# Substitutions in a minibinder against a bacterial phosphoesterase

The starting design is an 80-residue minibinder that rests a helix and a strand against a bacterial phosphoesterase.

Target: MKVLVVSDNHGNREALLHLKEMYTGKVDAFFHCGDSELEADDIAVEGYNIVRGNCDFGRIYPTEWFGEVDNHKILVTHGHLFNIKMNLVILRDRAKSRKAEYVFFGHTHELGCEYNAGILYLNPGSISLPRGRFEKTYALVEDTGTEIIVTFLDDSDKVLTDLTQIFKK

Starting design: MLELLRSFWARRMLSRIAEAPAGARLEIVRNPERNYRRFTLTDGNNRFFWVIQSEGASDDALERLERFLRDAFEERQAAQ

On the binder's second helix, Phe8 and Trp9 meet a largely hydrophobic patch around target Phe105, while Arg12 and Arg16 form salt bridges with target Glu114. The third strand runs alongside target Cys113 to Tyr115, and the second reaches target Asp162. Below, residues numbered up to 80 are the binder's, and higher numbers are the target's. All structures and binding effects are computed, not measured, and may be mistaken.

## Round 1: F8N and Y36A

Q: Do F8N and Y36A together tend to improve or spoil binding?

A: They are predicted to spoil it. Originally, Phe8 nestles against Ile84, Leu88, Phe105 and Thr108, and Tyr36 hydrogen-bonds to Asp162. The variant cannot be placed reliably on the target, and losing either ring could be responsible. The starting design remains the running best.

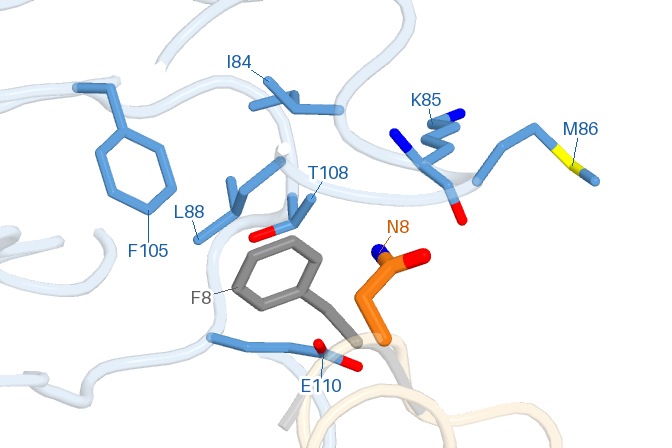
F8N near target Ile84, Leu88 and Phe105, with the old side chain gray, the new one orange and target residues blue. Here and below, any dashes link polar atoms that lie close in one sampled model; the discussion ignores those that don't recur across predictions.

## Round 2: F49V

Q: Does F49V make this binder stickier to the target?

A: No, it is modelled as about equally sticky. On the third strand, Phe49 touches Cys113 and Gln165, whereas the smaller valine reaches only Gln165. Asn31 also loses its hydrogen bond to Asp162. Both losses seem tolerable, but the substitution is not kept.

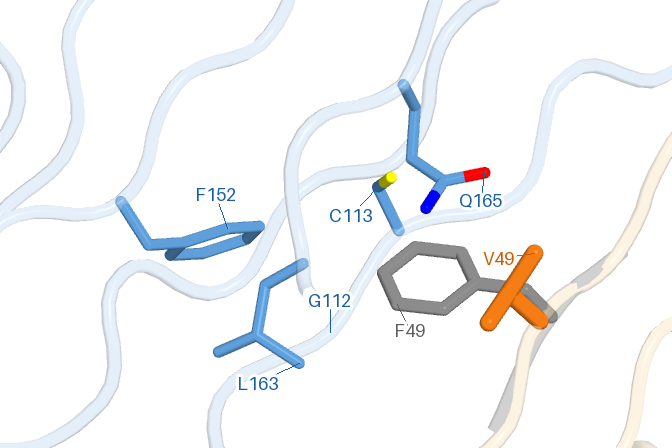
F49V beside target Cys113 and Gln165.

## Round 3: F49W

Q: True or false: F49W would cost the binder some of its binding.

A: False; predicted binding is retained. Tryptophan keeps the phenylalanine's contacts and adds Leu111, Gly112, Phe152 and Leu163, while Gln53 gains a hydrogen bond to Arg133. Covering more surface brings no clear benefit here, so Phe49 stays.

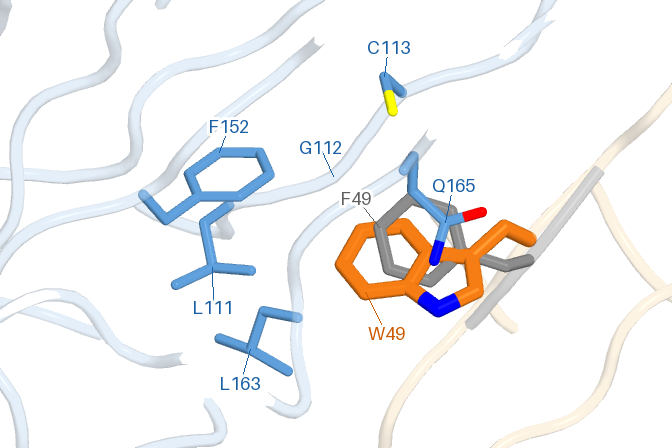
F49W among target Leu111, Cys113, Phe152 and Leu163.

## Round 4: Q53A

Q: What happens to affinity when Q53A is introduced?

A: Computed affinity holds steady. Gln53, on the third strand, lies against Phe134. Alanine instead touches Arg133 and pairs its backbone with that of Gly132, apparently an even trade. The running best is unchanged.

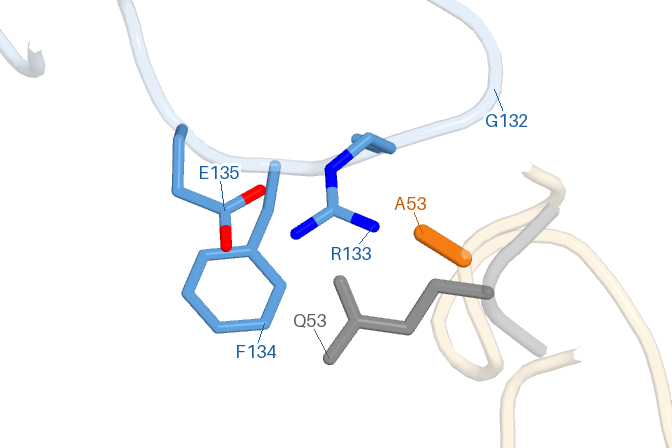
Q53A beside target Gly132, Arg133 and Phe134.

## Round 5: N45Y and F49T

Q: Do N45Y and F49T weaken or strengthen association with the target?

A: They are predicted to do neither. Loop residue Asn45 only grazes Tyr115 and Lys168, and tyrosine finds no lasting partner. Thr49 gives up Cys113 but hydrogen-bonds to Gln165. Elsewhere, Gln53 gains a hydrogen bond to Arg133, while Asn31 and Tyr36 lose theirs to Asp162. Neither substitution is kept.

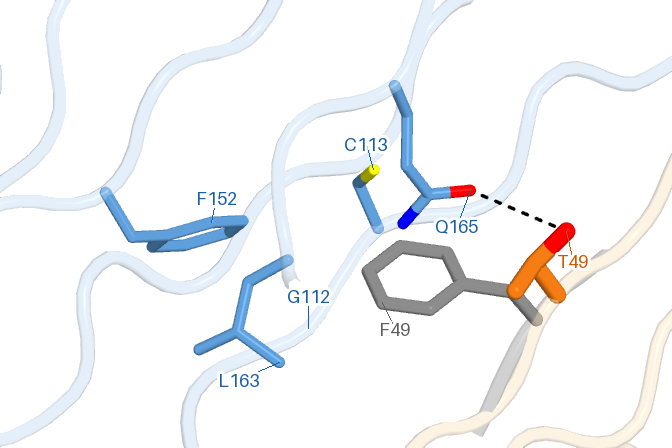
F49T beside target Cys113 and Gln165.

## Round 6: N31Y and E55W

Q: Do N31Y and E55W hurt binding?

A: No, modelled binding is essentially unchanged. Tyr31 leans on Asp162 where asparagine makes a hydrogen bond. Trp55 trades the glutamate's contact with Phe134 for Arg131, Gly132 and Arg133, hydrogen-bonding to the Gly132 backbone. These binder loops seem to have room for large rings, but neither is carried forward.

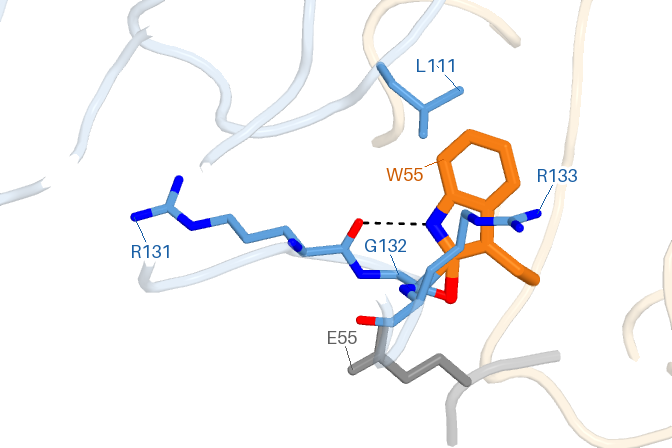
E55W near target Arg131 to Arg133, with the old binder laid onto the new pose.

## Round 7: F48V

Q: Does F48V tend to improve or spoil binding?

A: It is predicted to improve it greatly. Both side chains sit against Glu114, so the direct contact does not explain the gain. Elsewhere, Tyr36 and Arg38 now reach Leu163, and Asn46 hydrogen-bonds to Asn116. Valine is compact and favors strand geometry, which may help the third strand settle against the target. This variant becomes the running best.

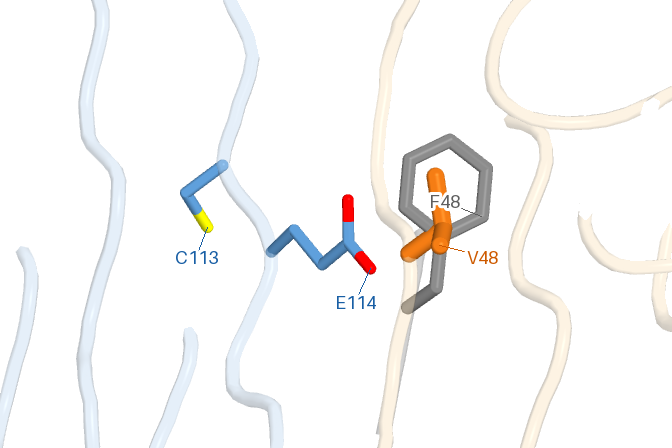
F48V beside target Cys113 and Glu114.

## Round 8: V48H

Q: Does V48H make the binder stickier?

A: No, it is expected to be far less sticky. Histidine keeps the Glu114 contact, adds a hydrogen bond to it and touches Asn116. However, Phe49 loses its backbone pairing with Cys113, Asn46 its bond to Asn116, and Arg38 its contact with Leu163. A ring at position 48, whether histidine or phenylalanine, may seat the strand poorly. Val48 stays.

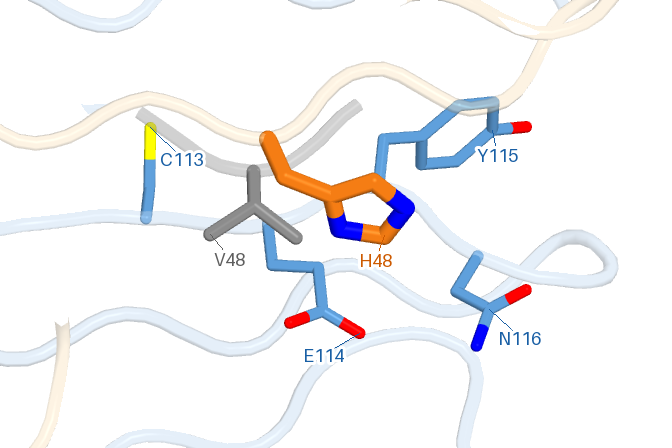
V48H beside target Glu114 and Asn116.

## Round 9: W9S and Q53A

Q: True or false: W9S with Q53A would cost the binder some binding.

A: False; it gains predicted binding. Trp9 covers Phe105 and Glu110 through Cys113, whereas serine simply hydrogen-bonds to Glu110. Binder Trp50 now meets Phe105 and Leu111, plausibly using the vacated space. Ala53 touches only Gly132, giving up the glutamine's hydrogen bonds and packing along Gly132 to Phe134. Arg38 also gains a salt bridge to Asp162, although Asn31 and Tyr36 lose contacts.

Q53A alone makes little difference in round 4, which points toward W9S, but that design still has Phe48, so the credit remains uncertain. Both substitutions join F48V in the running best.

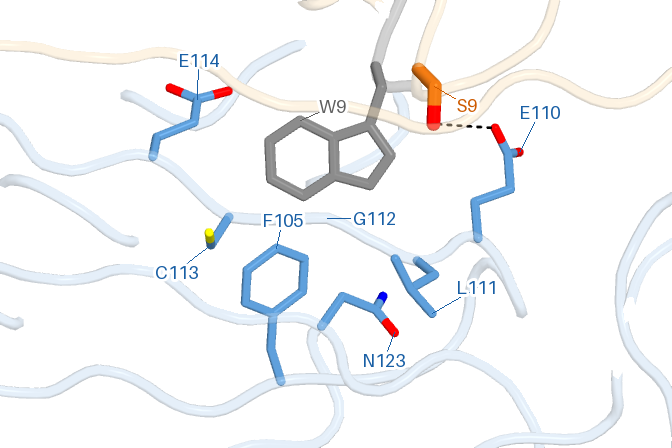
W9S near target Phe105, Glu110 and Leu111.

## Round 10: S9H and G56W

Q: What happens to affinity when S9H and G56W are introduced?

A: Computed affinity falls sharply. His9 bonds to Glu110, as serine does, and extends to Leu111. Loop residue Gly56 brushes Arg133, while tryptophan there makes no stable contact. Glu55 gains a salt bridge to Arg131, but Trp50 loses its hold on Glu114 and Phe8 its backbone bond to Glu110. Renewed bulk at position 9 may crowd Trp50, or the loop may need glycine's flexibility. Both substitutions are dropped.

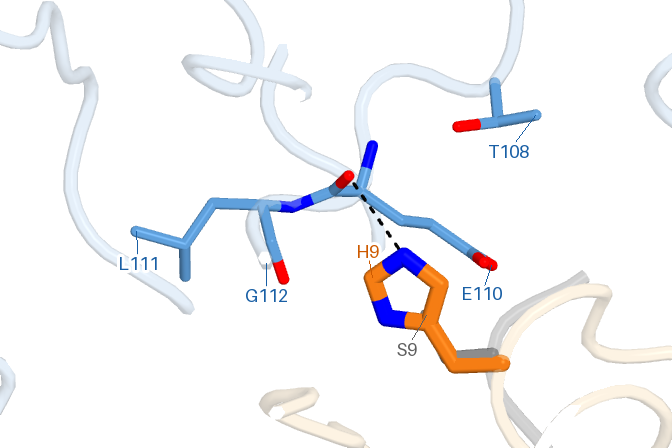
S9H beside target Glu110 and Leu111.

## Round 11: R38F

Q: Does R38F weaken or strengthen the association?

A: It does neither in the prediction. On the second strand, phenylalanine preserves the arginine's packing against Asp162 and Leu163 but lacks its salt bridge and hydrogen bond. A positive charge therefore seems dispensable here. The running best keeps Arg38.

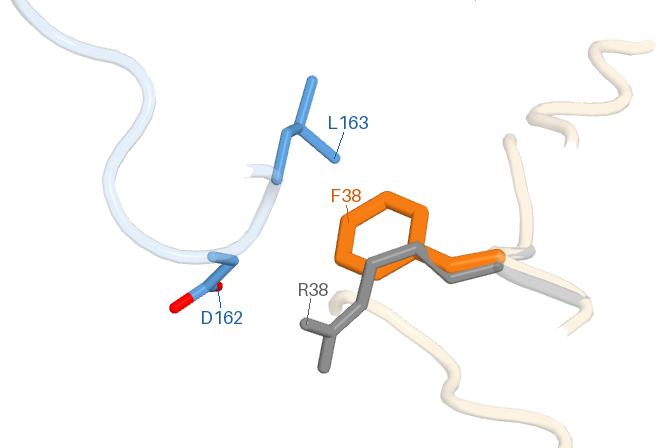
R38F beside target Asp162 and Leu163.

## Round 12: F8H

Q: Does F8H hurt binding?

A: Yes, it hurts predicted binding. Histidine keeps the backbone bond to Glu110 and the Thr108 contact, but leaves Ile84, Leu88 and Phe105 for Lys85 and Glu110. Arg12 also loses its salt bridge to Glu114. The more polar ring probably suits this hydrophobic patch less well, so Phe8 stays.

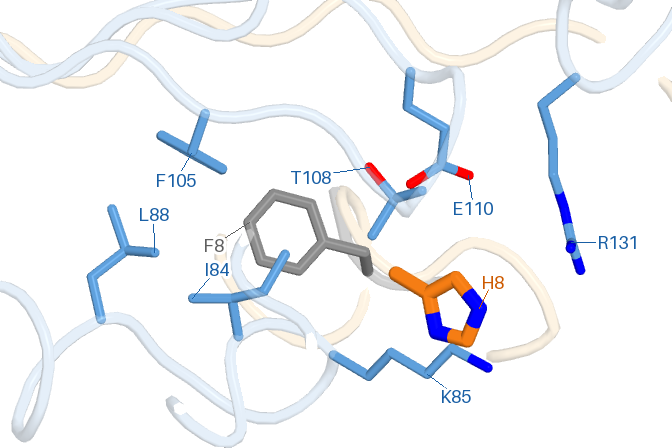
F8H among target Ile84, Lys85, Leu88 and Phe105.

## Round 13: R47Q

Q: Would R47Q tend to improve or spoil binding?

A: It is expected to spoil it badly. On the third strand, Arg47 pairs its backbone with Tyr115, hydrogen-bonds to Gln165 and the Ile166 backbone, and lies against Phe167. Glutamine retains only the Phe167 contact, and Arg38 and Asn46 lose interactions too. Arginine's reach and multiple hydrogen-bond donors probably let it grip both target strands at once. It is retained.

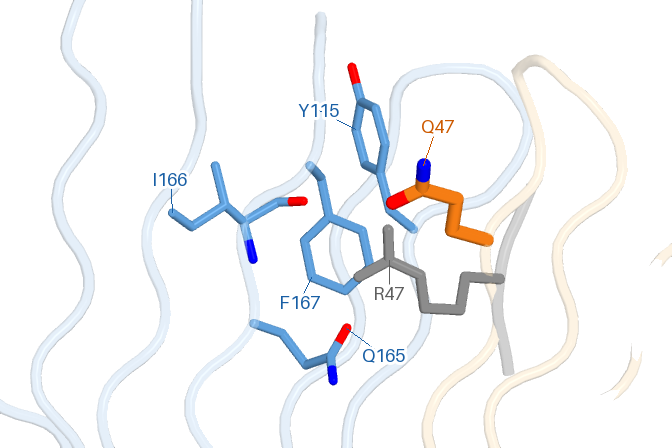
R47Q near target Tyr115, Gln165, Ile166 and Phe167.

## Round 14: R38E

Q: Does R38E make the binder stickier?

A: No, it is modelled as much less sticky. Glutamate still touches Leu163, but replaces the salt bridge with a negative charge beside Asp162. Val51, Ser54 and Glu55 also lose contacts along Gly132 to Phe134. Since uncharged phenylalanine is tolerated, repulsion is a likelier cause than the missing bridge. Arg38 stays.

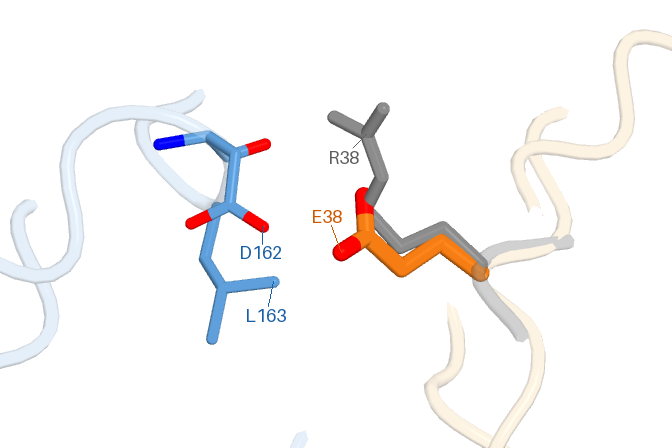
R38E beside target Asp162 and Leu163.

## Round 15: R47N

Q: True or false: R47N would cost the binder some binding.

A: True, predicted binding drops steeply. No dependable placement emerges, so the new contacts are unknown. Asparagine is shorter even than glutamine and presumably cannot reproduce the arginine's bonds to Gln165 and Ile166. The running best stands.

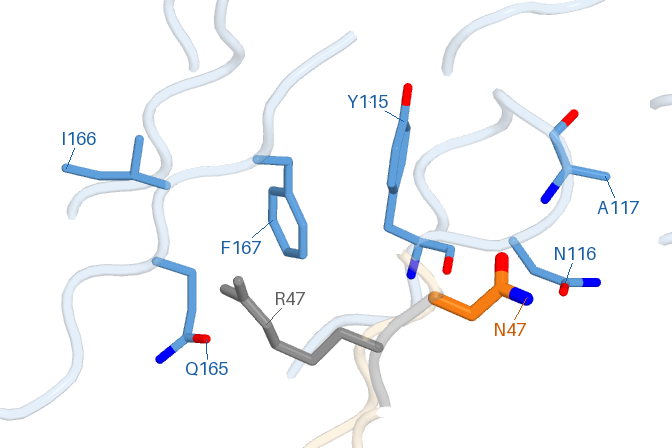
R47N near target Tyr115 and Gln165 to Phe167, with the variant laid onto the earlier design's pose.

## Round 16: N46S

Q: What happens to affinity when N46S is introduced?

A: Predicted affinity falls a long way. On the third strand, Asn46 rests against Asn116 and hydrogen-bonds to both it and the Ala117 backbone. Serine keeps only the Asn116 bond. Further off, Val51 and Ser54 lose backbone pairing with Leu111 and Arg133, and Arg38 loses its salt bridge. Asparagine may help align the whole strand, and it is kept.

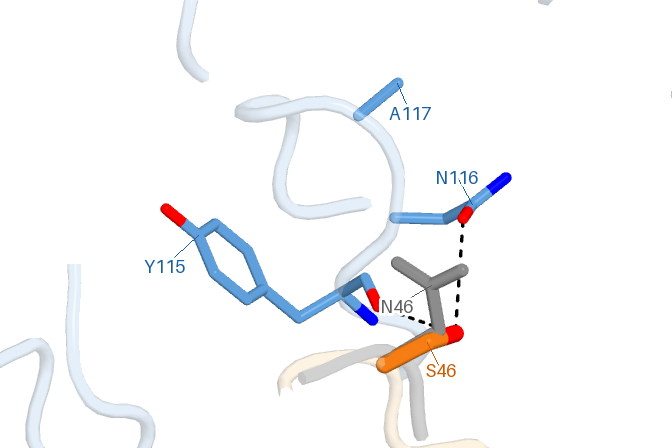
N46S beside target Asn116 and Ala117.

## The resulting design

The best design overall comes from round 9 and carries W9S, F48V and Q53A. Its predicted binding is far better than the starting design's, and its interface is modelled with confidence.

Final design: MLELLRSFSARRMLSRIAEAPAGARLEIVRNPERNYRRFTLTDGNNRVFWVIASEGASDDALERLERFLRDAFEERQAAQ

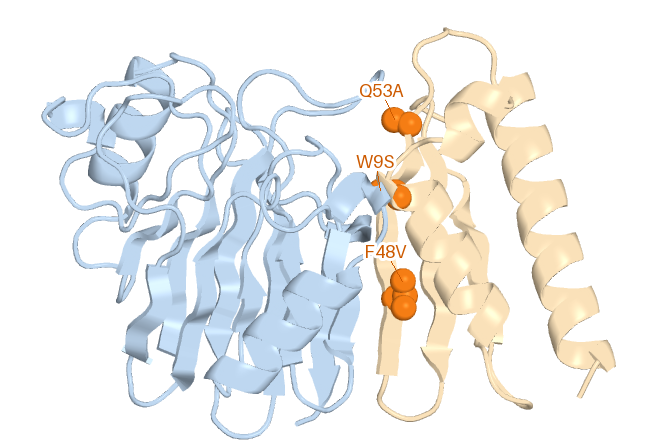
The final complex, with the target pale blue, the binder pale orange and the side chains changed by W9S, F48V and Q53A as orange spheres.

## What this target wants from a binder

The predictions favor a binder strand whose backbone pairs with target Leu111, Cys113 and Tyr115. On that strand they prefer Asn46 for bonds to Asn116 and Ala117, the long Arg47 for reaching Gln165 and Ile166, and compact valine at position 48. On the helix they favor hydrophobic Phe8 against Ile84, Leu88 and Phe105. A small residue at position 9 may leave room for Trp50, though that evidence comes only from paired substitutions.

Binder position 49 accepts varied side chains, position 53 accepts alanine, and position 38 takes arginine or phenylalanine. The predictions argue against a polar residue at 8, a negative charge at 38, shorter side chains at 46 or 47, and a ring at 48. Extra contacts at one position appear to be worth little if the strand's pairing with the target suffers.